# Design review: a nanobody against a bacterial LpdD-like protein

The target is an LpdD-like chaperone-like domain-containing protein from Bacteria, and the binder is a nanobody. Residues are numbered sequentially along each chain shown.

Target sequence: MTTGHNITGESHNEVRLHTITEKGDDFEIVAIVYELSADCLVILYGGTRPHIGAVGMGQVRPSLRDAEKGSASSSVFTYVGHKEDMVAKTLAEELTRKLGRNTVVVAGIHWDALSEKAVQTITALCKALTGKIVEQLSP

Starting nanobody sequence: QVQLVESGGGLVQPGGSLRLSCAASRSLSDFFYMGWYRQAPGKERESVASHYPGYPPLYADSVKGRFTISRDNAKNTVYLQMNSLKPEDTAVYYCTTRRFGRLDFSWGQGTQVTVSS

Modelled complex:
């Protein structure tokens, strides 16, 4: 289910909130997206209950040659959980590059006893959410 | 689509000044990146100046201290002030932009700058 608040798009000084969902197999991942003027905060969650596993931070990397290369740098603040670390970092970097906005991704994605195939499915859902977020926030 | 129209080029003597303008068909607040490139005869196009909203401008070493990128949001116009011009600055100058949420760039048609006695 996708819902949007403050859909006018008239001002970048307002906080706008979007909810975007991806489903696949038995898995559902939700992105709550806050537009913070020129910045973006994304909360990704899925699984038995919401939590915070990792925080990825993407920053626009100004470049003299941006017309030839889009660029972003990223960092991650890590709790426990290798997979959430890479999801949070990767999505923050990708969203930053595509949106042109500094983007923070807070990821809390957890299911017990995941198979390798299930992990691949969840990773694919996270990537699909990135595409929907870019589409939703494009001018 | 974004339309960019450059103006302000011309013939000028060494040591002179010119101000290039780039009028955009959209609000400058829509742009993540605005820049100036130039292409001299027989050479590859090269970046001259870049502006990312919220960050200091970036300049090619060959123009630092002589060129300044700026903007007027009310007129949807980006400028390149070029001072202390040298024959080596002779080129077609292009304005380019990238919108938030997009990876593709828009380019103007270019304006000729010729620095010659």

Structures and outcomes alike were computed, not measured: each substitution was judged by how a structure prediction model scored the resulting interface.

1. Round 1 combined p.Tyr52His and p.Leu58Gln, both in CDR2, and was predicted to be strongly harmful; the starting design stayed the running best. The binder's Tyr52 had packed on the target's Pro62, Ser63 and Asp66, with side-chain hydrogen bonds to Asp66 and to the backbone of Ser63. Leu58 had packed on Pro62, Ser63 and Leu64. The model gave no reliable placement for the variant. Swapping greasy Leu58 for a polar side chain probably cost packing, but the two effects cannot be separated.

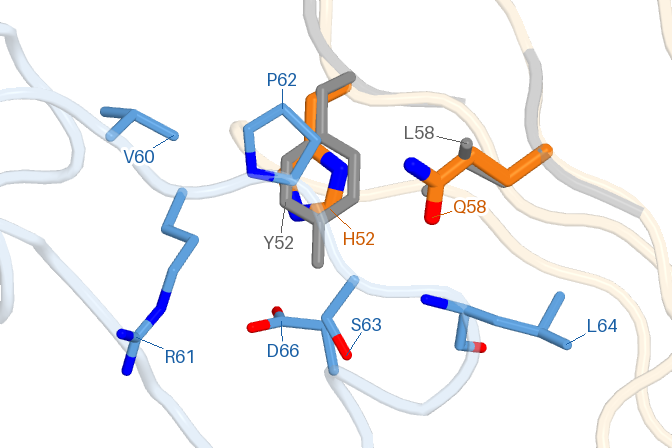
Binder substitutions p.Tyr52His and p.Leu58Gln near the target's Val60 to Leu64 and Asp66, with the old side chains gray, the new ones orange and the target blue. These views use one predicted model apiece and draw its polar contacts as dashes; a bond that most other predictions lack is treated as absent in the text.

2. Round 2 made a single CDR3 substitution, p.Phe100Tyr, and computed binding went down, so the running best was unchanged. The binder's Phe100 had packed on the target's Gly100 and Arg101. Tyrosine keeps the aromatic ring and adds a hydroxyl, so the added polarity may be what suits this spot poorly. The variant's own contacts could not be read with confidence.

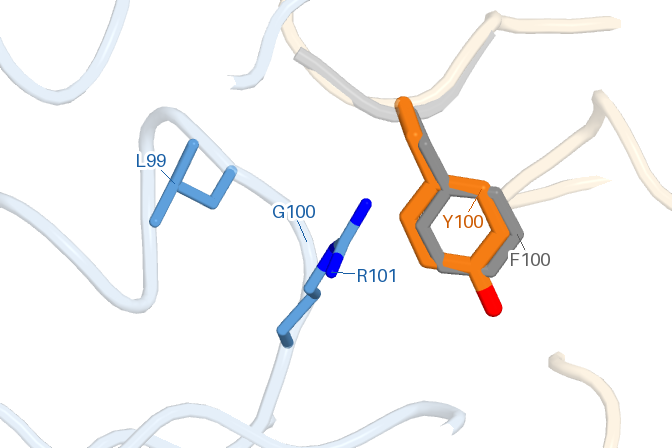
Binder substitution p.Phe100Tyr beside the target's Leu99, Gly100 and Arg101, laid onto the earlier pose.

3. Round 3 paired p.Tyr52Asn in CDR2 with p.Arg99Gly in CDR3, and was strongly disfavored by the calculation; the running best stood. At position 52, a small amide replaced the aromatic ring that had packed on the target's Pro62, Ser63 and Asp66. The binder's Arg99 had only grazed the target's Pro139. Loss of the ring's surface is the likelier cost, though the pair was never split and the new pose was unreliable.

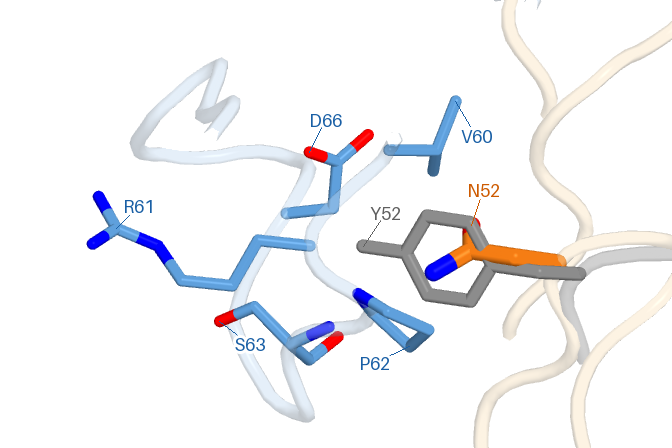
Binder substitution p.Tyr52Asn near the target's Val60 to Ser63 and Asp66, laid onto the earlier pose.

4. Round 4 brought in p.Tyr52Met and p.Tyr59Trp, both in CDR2, and predicted affinity was much lower, leaving the running best in place. Methionine is hydrophobic but not aromatic, and it cannot replace the hydrogen bonds Tyr52 had made to the target's Asp66 and Ser63. The binder's Tyr59 had made only slight contact with the target's Leu64. With no dependable pose, the share of blame due to each substitution remained open.

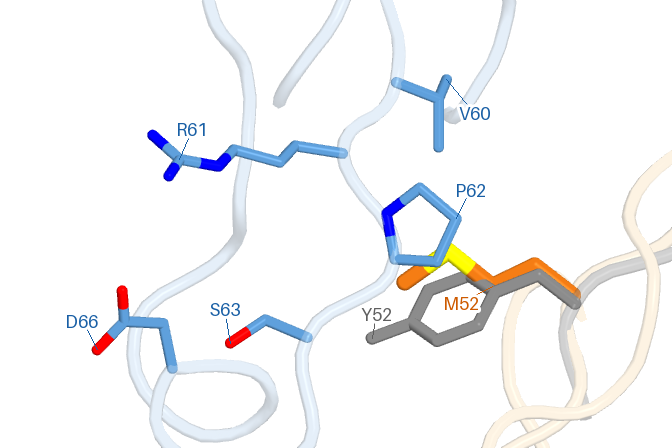
Binder substitution p.Tyr52Met near the target's Val60 to Ser63 and Asp66.

5. Round 5 tested p.Gly101Ser alone, in CDR3, and computed binding went down sharply; the running best did not change. The binder's Gly101 had hydrogen-bonded through its backbone to the target's Lys98, Leu99 and Ser138. Serine adds a small polar side chain, which may have disturbed that arrangement, but the model offered no trustworthy pose to show how.

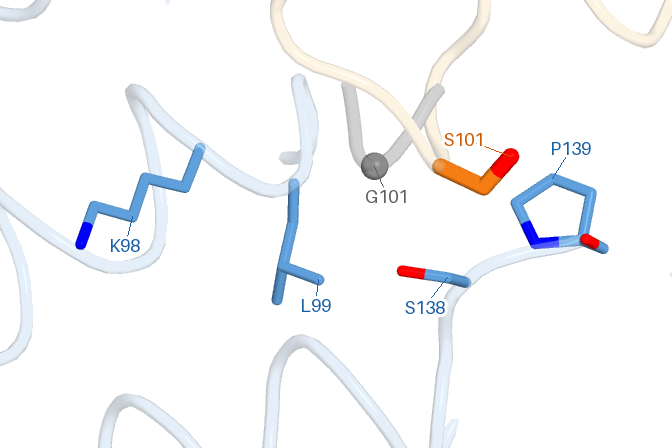
Binder substitution p.Gly101Ser beside the target's Lys98, Leu99, Ser138 and Pro139, laid onto the earlier pose.

6. Round 6 joined p.Tyr52Asp in CDR2 to p.Leu103Glu in CDR3, and was predicted to be very harmful, so the running best was kept. Aspartate at position 52 would put a negative charge near the target's Asp66, where like charges should repel. The binder's Leu103 had packed on the target's Arg97 and Lys98; glutamate has the opposite charge to both, yet the pair still failed. No confident structure was available to divide the loss.

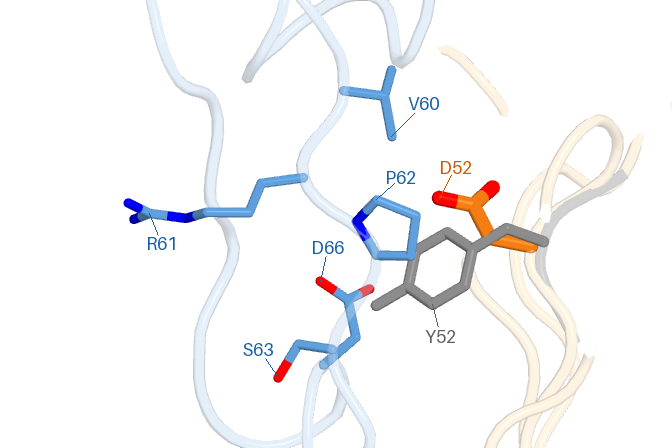
Binder substitution p.Tyr52Asp near the target's Val60 to Ser63 and Asp66, laid onto the earlier pose.

7. Round 7 combined p.Tyr52Trp in CDR2 with p.Gly101Asn in CDR3, and was predicted to be very helpful; both were carried forward in a new running best. The binder's Trp52 kept its hydrogen bond to the backbone of the target's Ser63, gave up the one to Asp66, and packed on Val60, Pro62, Ser63 and Ala67. Asn101 hydrogen-bonded to the target's Glu35 and Arg101 and to the backbone of Leu137, packed on Leu99 and Leu137, and kept a backbone-to-backbone bond with Leu99. Elsewhere, the binder's Arg99 now packed on Pro139 and Phe100 on Ala38, while Tyr55 lost its packing on Val60 and Leu103 its packing on Arg97. Greater aromatic surface and a new amide both plausibly contributed, but their shares are unknown.

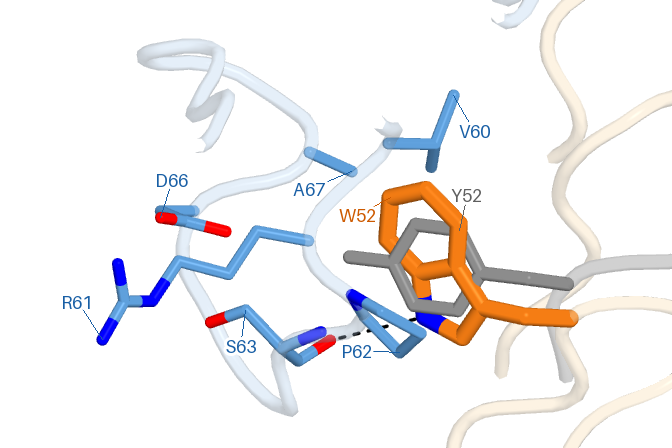
Binder substitution p.Tyr52Trp near the target's Val60 to Ser63, Asp66 and Ala67.

8. Round 8 paired p.Leu58Glu in CDR2 with p.Phe105Tyr in CDR3, and was heavily disfavored by the calculation; the running best remained that of round 7. The binder's Leu58 had packed on the target's Pro62, Ser63 and Leu64, a poor setting for a charged side chain. Phe105 had packed on Ala67 and Glu68. The charge is a reasonable suspect, but the model's placement was unreliable and the pair was not separated.

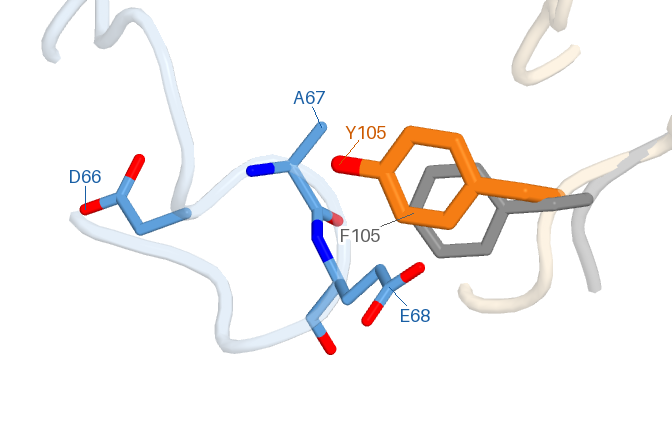
Binder substitution p.Phe105Tyr near the target's Asp66, Ala67 and Glu68, laid onto the earlier pose.

9. Round 9 made p.Phe105Leu alone, in CDR3, and computed binding went up; the substitution was carried into a new running best. The binder's Leu105 packed on the target's Ala67 and Glu68, just as Phe105 had. The listed contacts therefore do not explain the gain, although they do show that an aromatic ring was not needed to keep them.

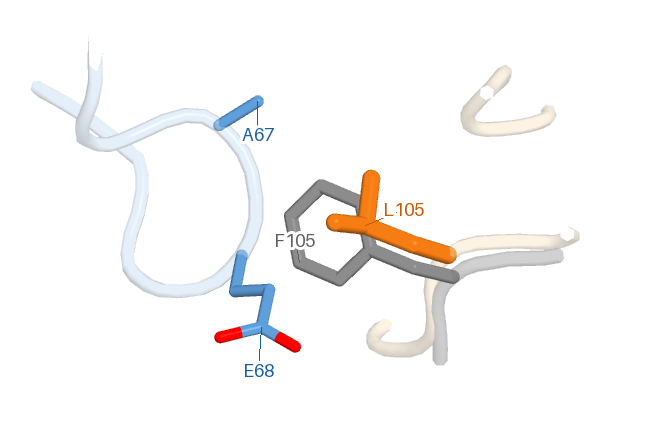
Binder substitution p.Phe105Leu against the target's Ala67 and Glu68.

10. Round 10 tested p.Arg98Met alone, in CDR3, and predicted affinity was far lower, so the running best was retained. The binder's Arg98 side chain had hydrogen-bonded to the backbone of the target's Ala67, Glu68, Arg97 and Lys98. Methionine is uncharged and cannot replace that set of bonds, which probably accounts for much of the loss. The variant's pose was not reliable enough to show what took their place.

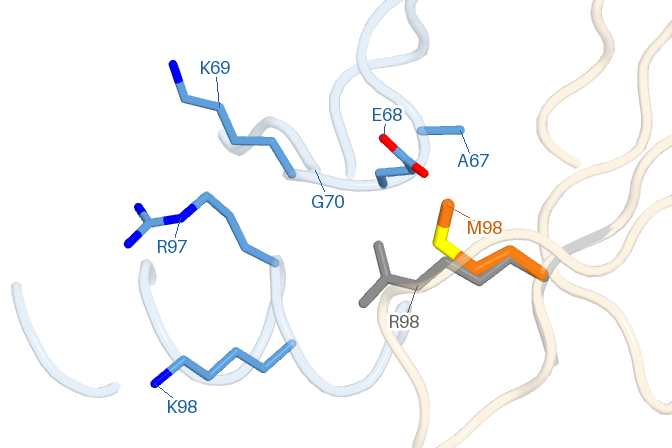
Binder substitution p.Arg98Met near the target's Ala67 to Gly70, Arg97 and Lys98, laid onto the earlier pose.

11. Round 11 made p.Phe32Ile alone, in CDR1, and was predicted to be harmful; the running best was not replaced. Isoleucine still packed on the target's Gly100, as Phe32 had, but the binder's Arg99 lost its packing on Pro139. Exchanging an aromatic side chain for a smaller aliphatic one may have weakened the contact with Gly100 without removing it.

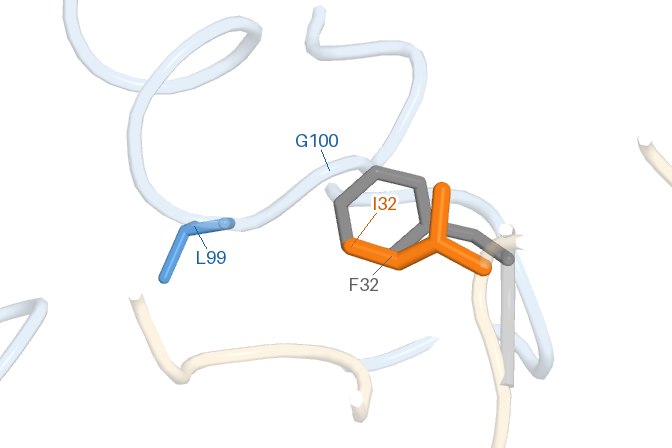
Binder substitution p.Phe32Ile beside the target's Leu99 and Gly100.

12. Round 12 combined p.Tyr55His in CDR2 with p.Phe100Tyr in CDR3, and was disfavored by the calculation, leaving the running best as it was. His55 still packed on the target's Pro62 but lost the side-chain hydrogen bond to the backbone of Val60. Tyr100 kept the packing of Phe100 on Ala38, Gly100 and Arg101. The binder's Leu105 also lost its contact with Ala67. The missing hydrogen bond may have contributed, though the pair does not isolate it.

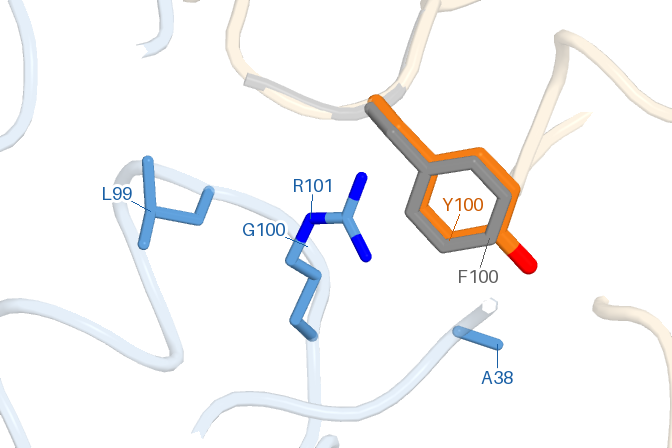
Binder substitution p.Phe100Tyr near the target's Ala38, Leu99, Gly100 and Arg101.

13. Round 13 joined p.Phe32Leu in CDR1 to p.Tyr55His in CDR2, and computed binding went down; the running best held. Leu32 still packed on the target's Gly100, and His55 on Pro62, again without the hydrogen bond to Val60. Farther away, the binder's Trp52 lost packing on Ser63, Arg99 lost Pro139, and Asn101 lost its hydrogen bond to Glu35. Loss of aromatic surface at position 32 is one possible cause among several.

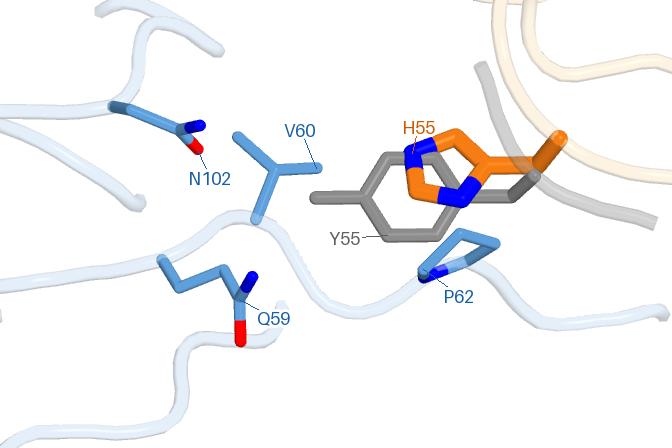
Binder substitution p.Tyr55His near the target's Gln59, Val60, Pro62 and Asn102.

14. Round 14 paired p.Leu58Val in CDR2 with p.Arg102Leu in CDR3, and was predicted to be severely harmful, so the running best carried on. Valine is hydrophobic like leucine but smaller, and may have filled less of the space beside the target's Pro62, Ser63 and Leu64. The binder's Arg102 had packed on Pro139. Without a confident pose, neither substitution could be singled out.

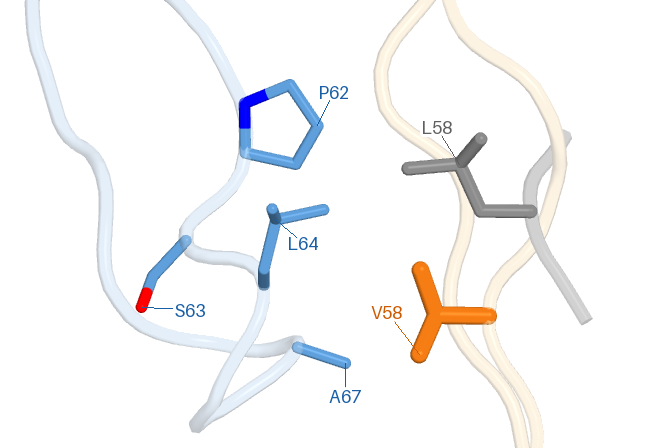
Binder substitution p.Leu58Val near the target's Pro62, Ser63, Leu64 and Ala67.

15. Round 15 made p.Asn101Pro alone, in CDR3, and predicted affinity was much lower; the running best was untouched. Proline has neither the side-chain amide that had bonded to the target's Glu35, Arg101 and Leu137 backbone, nor a backbone N–H to offer. Losing that polar network is the likely reason, although the model's pose was too uncertain to confirm it.

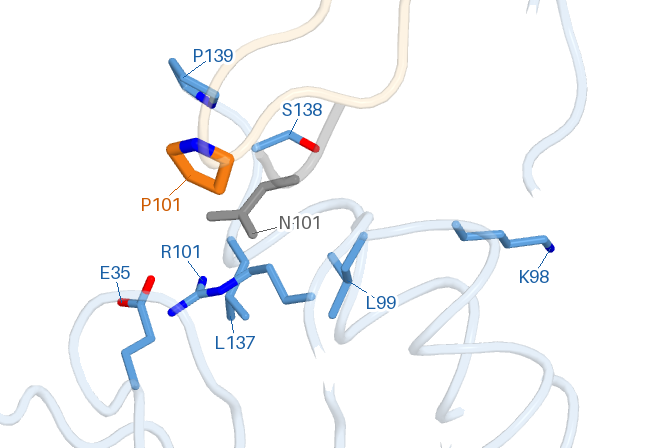
Binder substitution p.Asn101Pro near the target's Glu35, Lys98, Leu99, Arg101, Leu137, Ser138 and Pro139.

16. Round 16 combined p.Leu58Gln in CDR2 with p.Leu103His in CDR3, and was strongly disfavored by the calculation; the running best stayed. Gln58 gained a side-chain hydrogen bond to the backbone of the target's Leu64 but packed only on Pro62, losing Ser63 and Leu64. His103 merely grazed Glu68 and Lys98, where Leu103 had packed on Lys98. The binder's Ser50 also lost its hydrogen bond to the backbone of Ser63. One new polar contact apparently did not repay the lost packing.

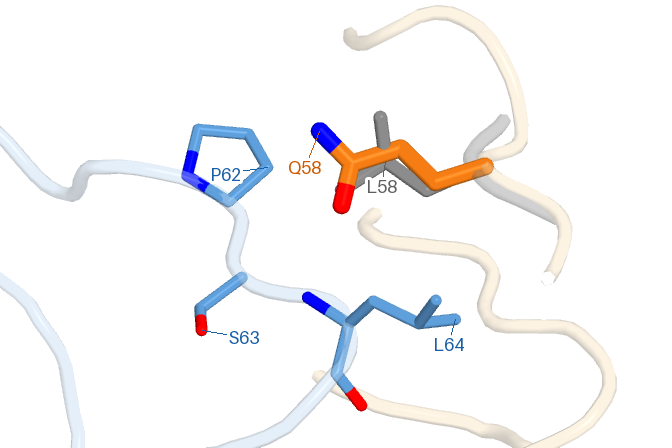
Binder substitution p.Leu58Gln near the target's Pro62, Ser63 and Leu64.

The overall best was the design from round 9, which carries p.Tyr52Trp, p.Gly101Asn and p.Phe105Leu. Its computed binding was far higher than that of the starting design, and its predicted interface was confident.

Final nanobody sequence: QVQLVESGGGLVQPGGSLRLSCAASRSLSDFFYMGWYRQAPGKERESVASHWPGYPPLYADSVKGRFTISRDNAKNTVYLQMNSLKPEDTAVYYCTTRRFNRLDLSWGQGTQVTVSS

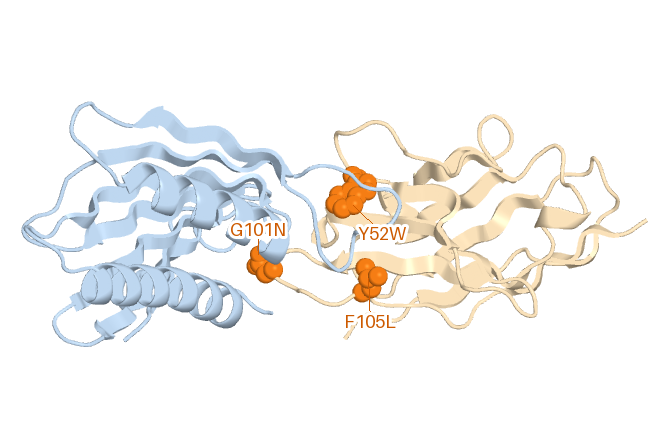
The whole final complex, with the target pale blue, the binder pale orange and the side chains that differ from the start as orange spheres.

**What this target wants from a binder**

The predictions favored a broad aromatic side chain at binder position 52, against the target's Val60, Pro62, Ser63 and Ala67. Tryptophan was in the best design, whereas histidine, asparagine, methionine and aspartate all appeared in failed pairs. Next to it, position 58 favored leucine: glutamine, glutamate and valine each did badly, though always with a partner. Tyrosine at position 55 was also favored over histidine, again only in pairs.

In CDR3, arginine at position 98 had the clearest support, since methionine alone was very harmful; a side chain able to hydrogen-bond to several target backbone groups seems to be needed. Position 101 favored asparagine, which reaches Glu35, Arg101 and Leu137. Serine did badly in place of the original glycine, and proline in place of asparagine, each tested alone. The gain from asparagine itself came jointly with Trp52.

Phenylalanine was favored at position 100, with tyrosine worse alone and in a pair, and at position 32, where isoleucine alone and leucine in a pair were worse. Leucine was favored at position 105, for reasons the contacts do not show. At position 103, leucine is the safer choice, but glutamate and histidine were tested only with partners. Overall, the predictions advise against polar or charged replacements at position 58, and against giving up the hydrogen bonds of Arg98 and Asn101.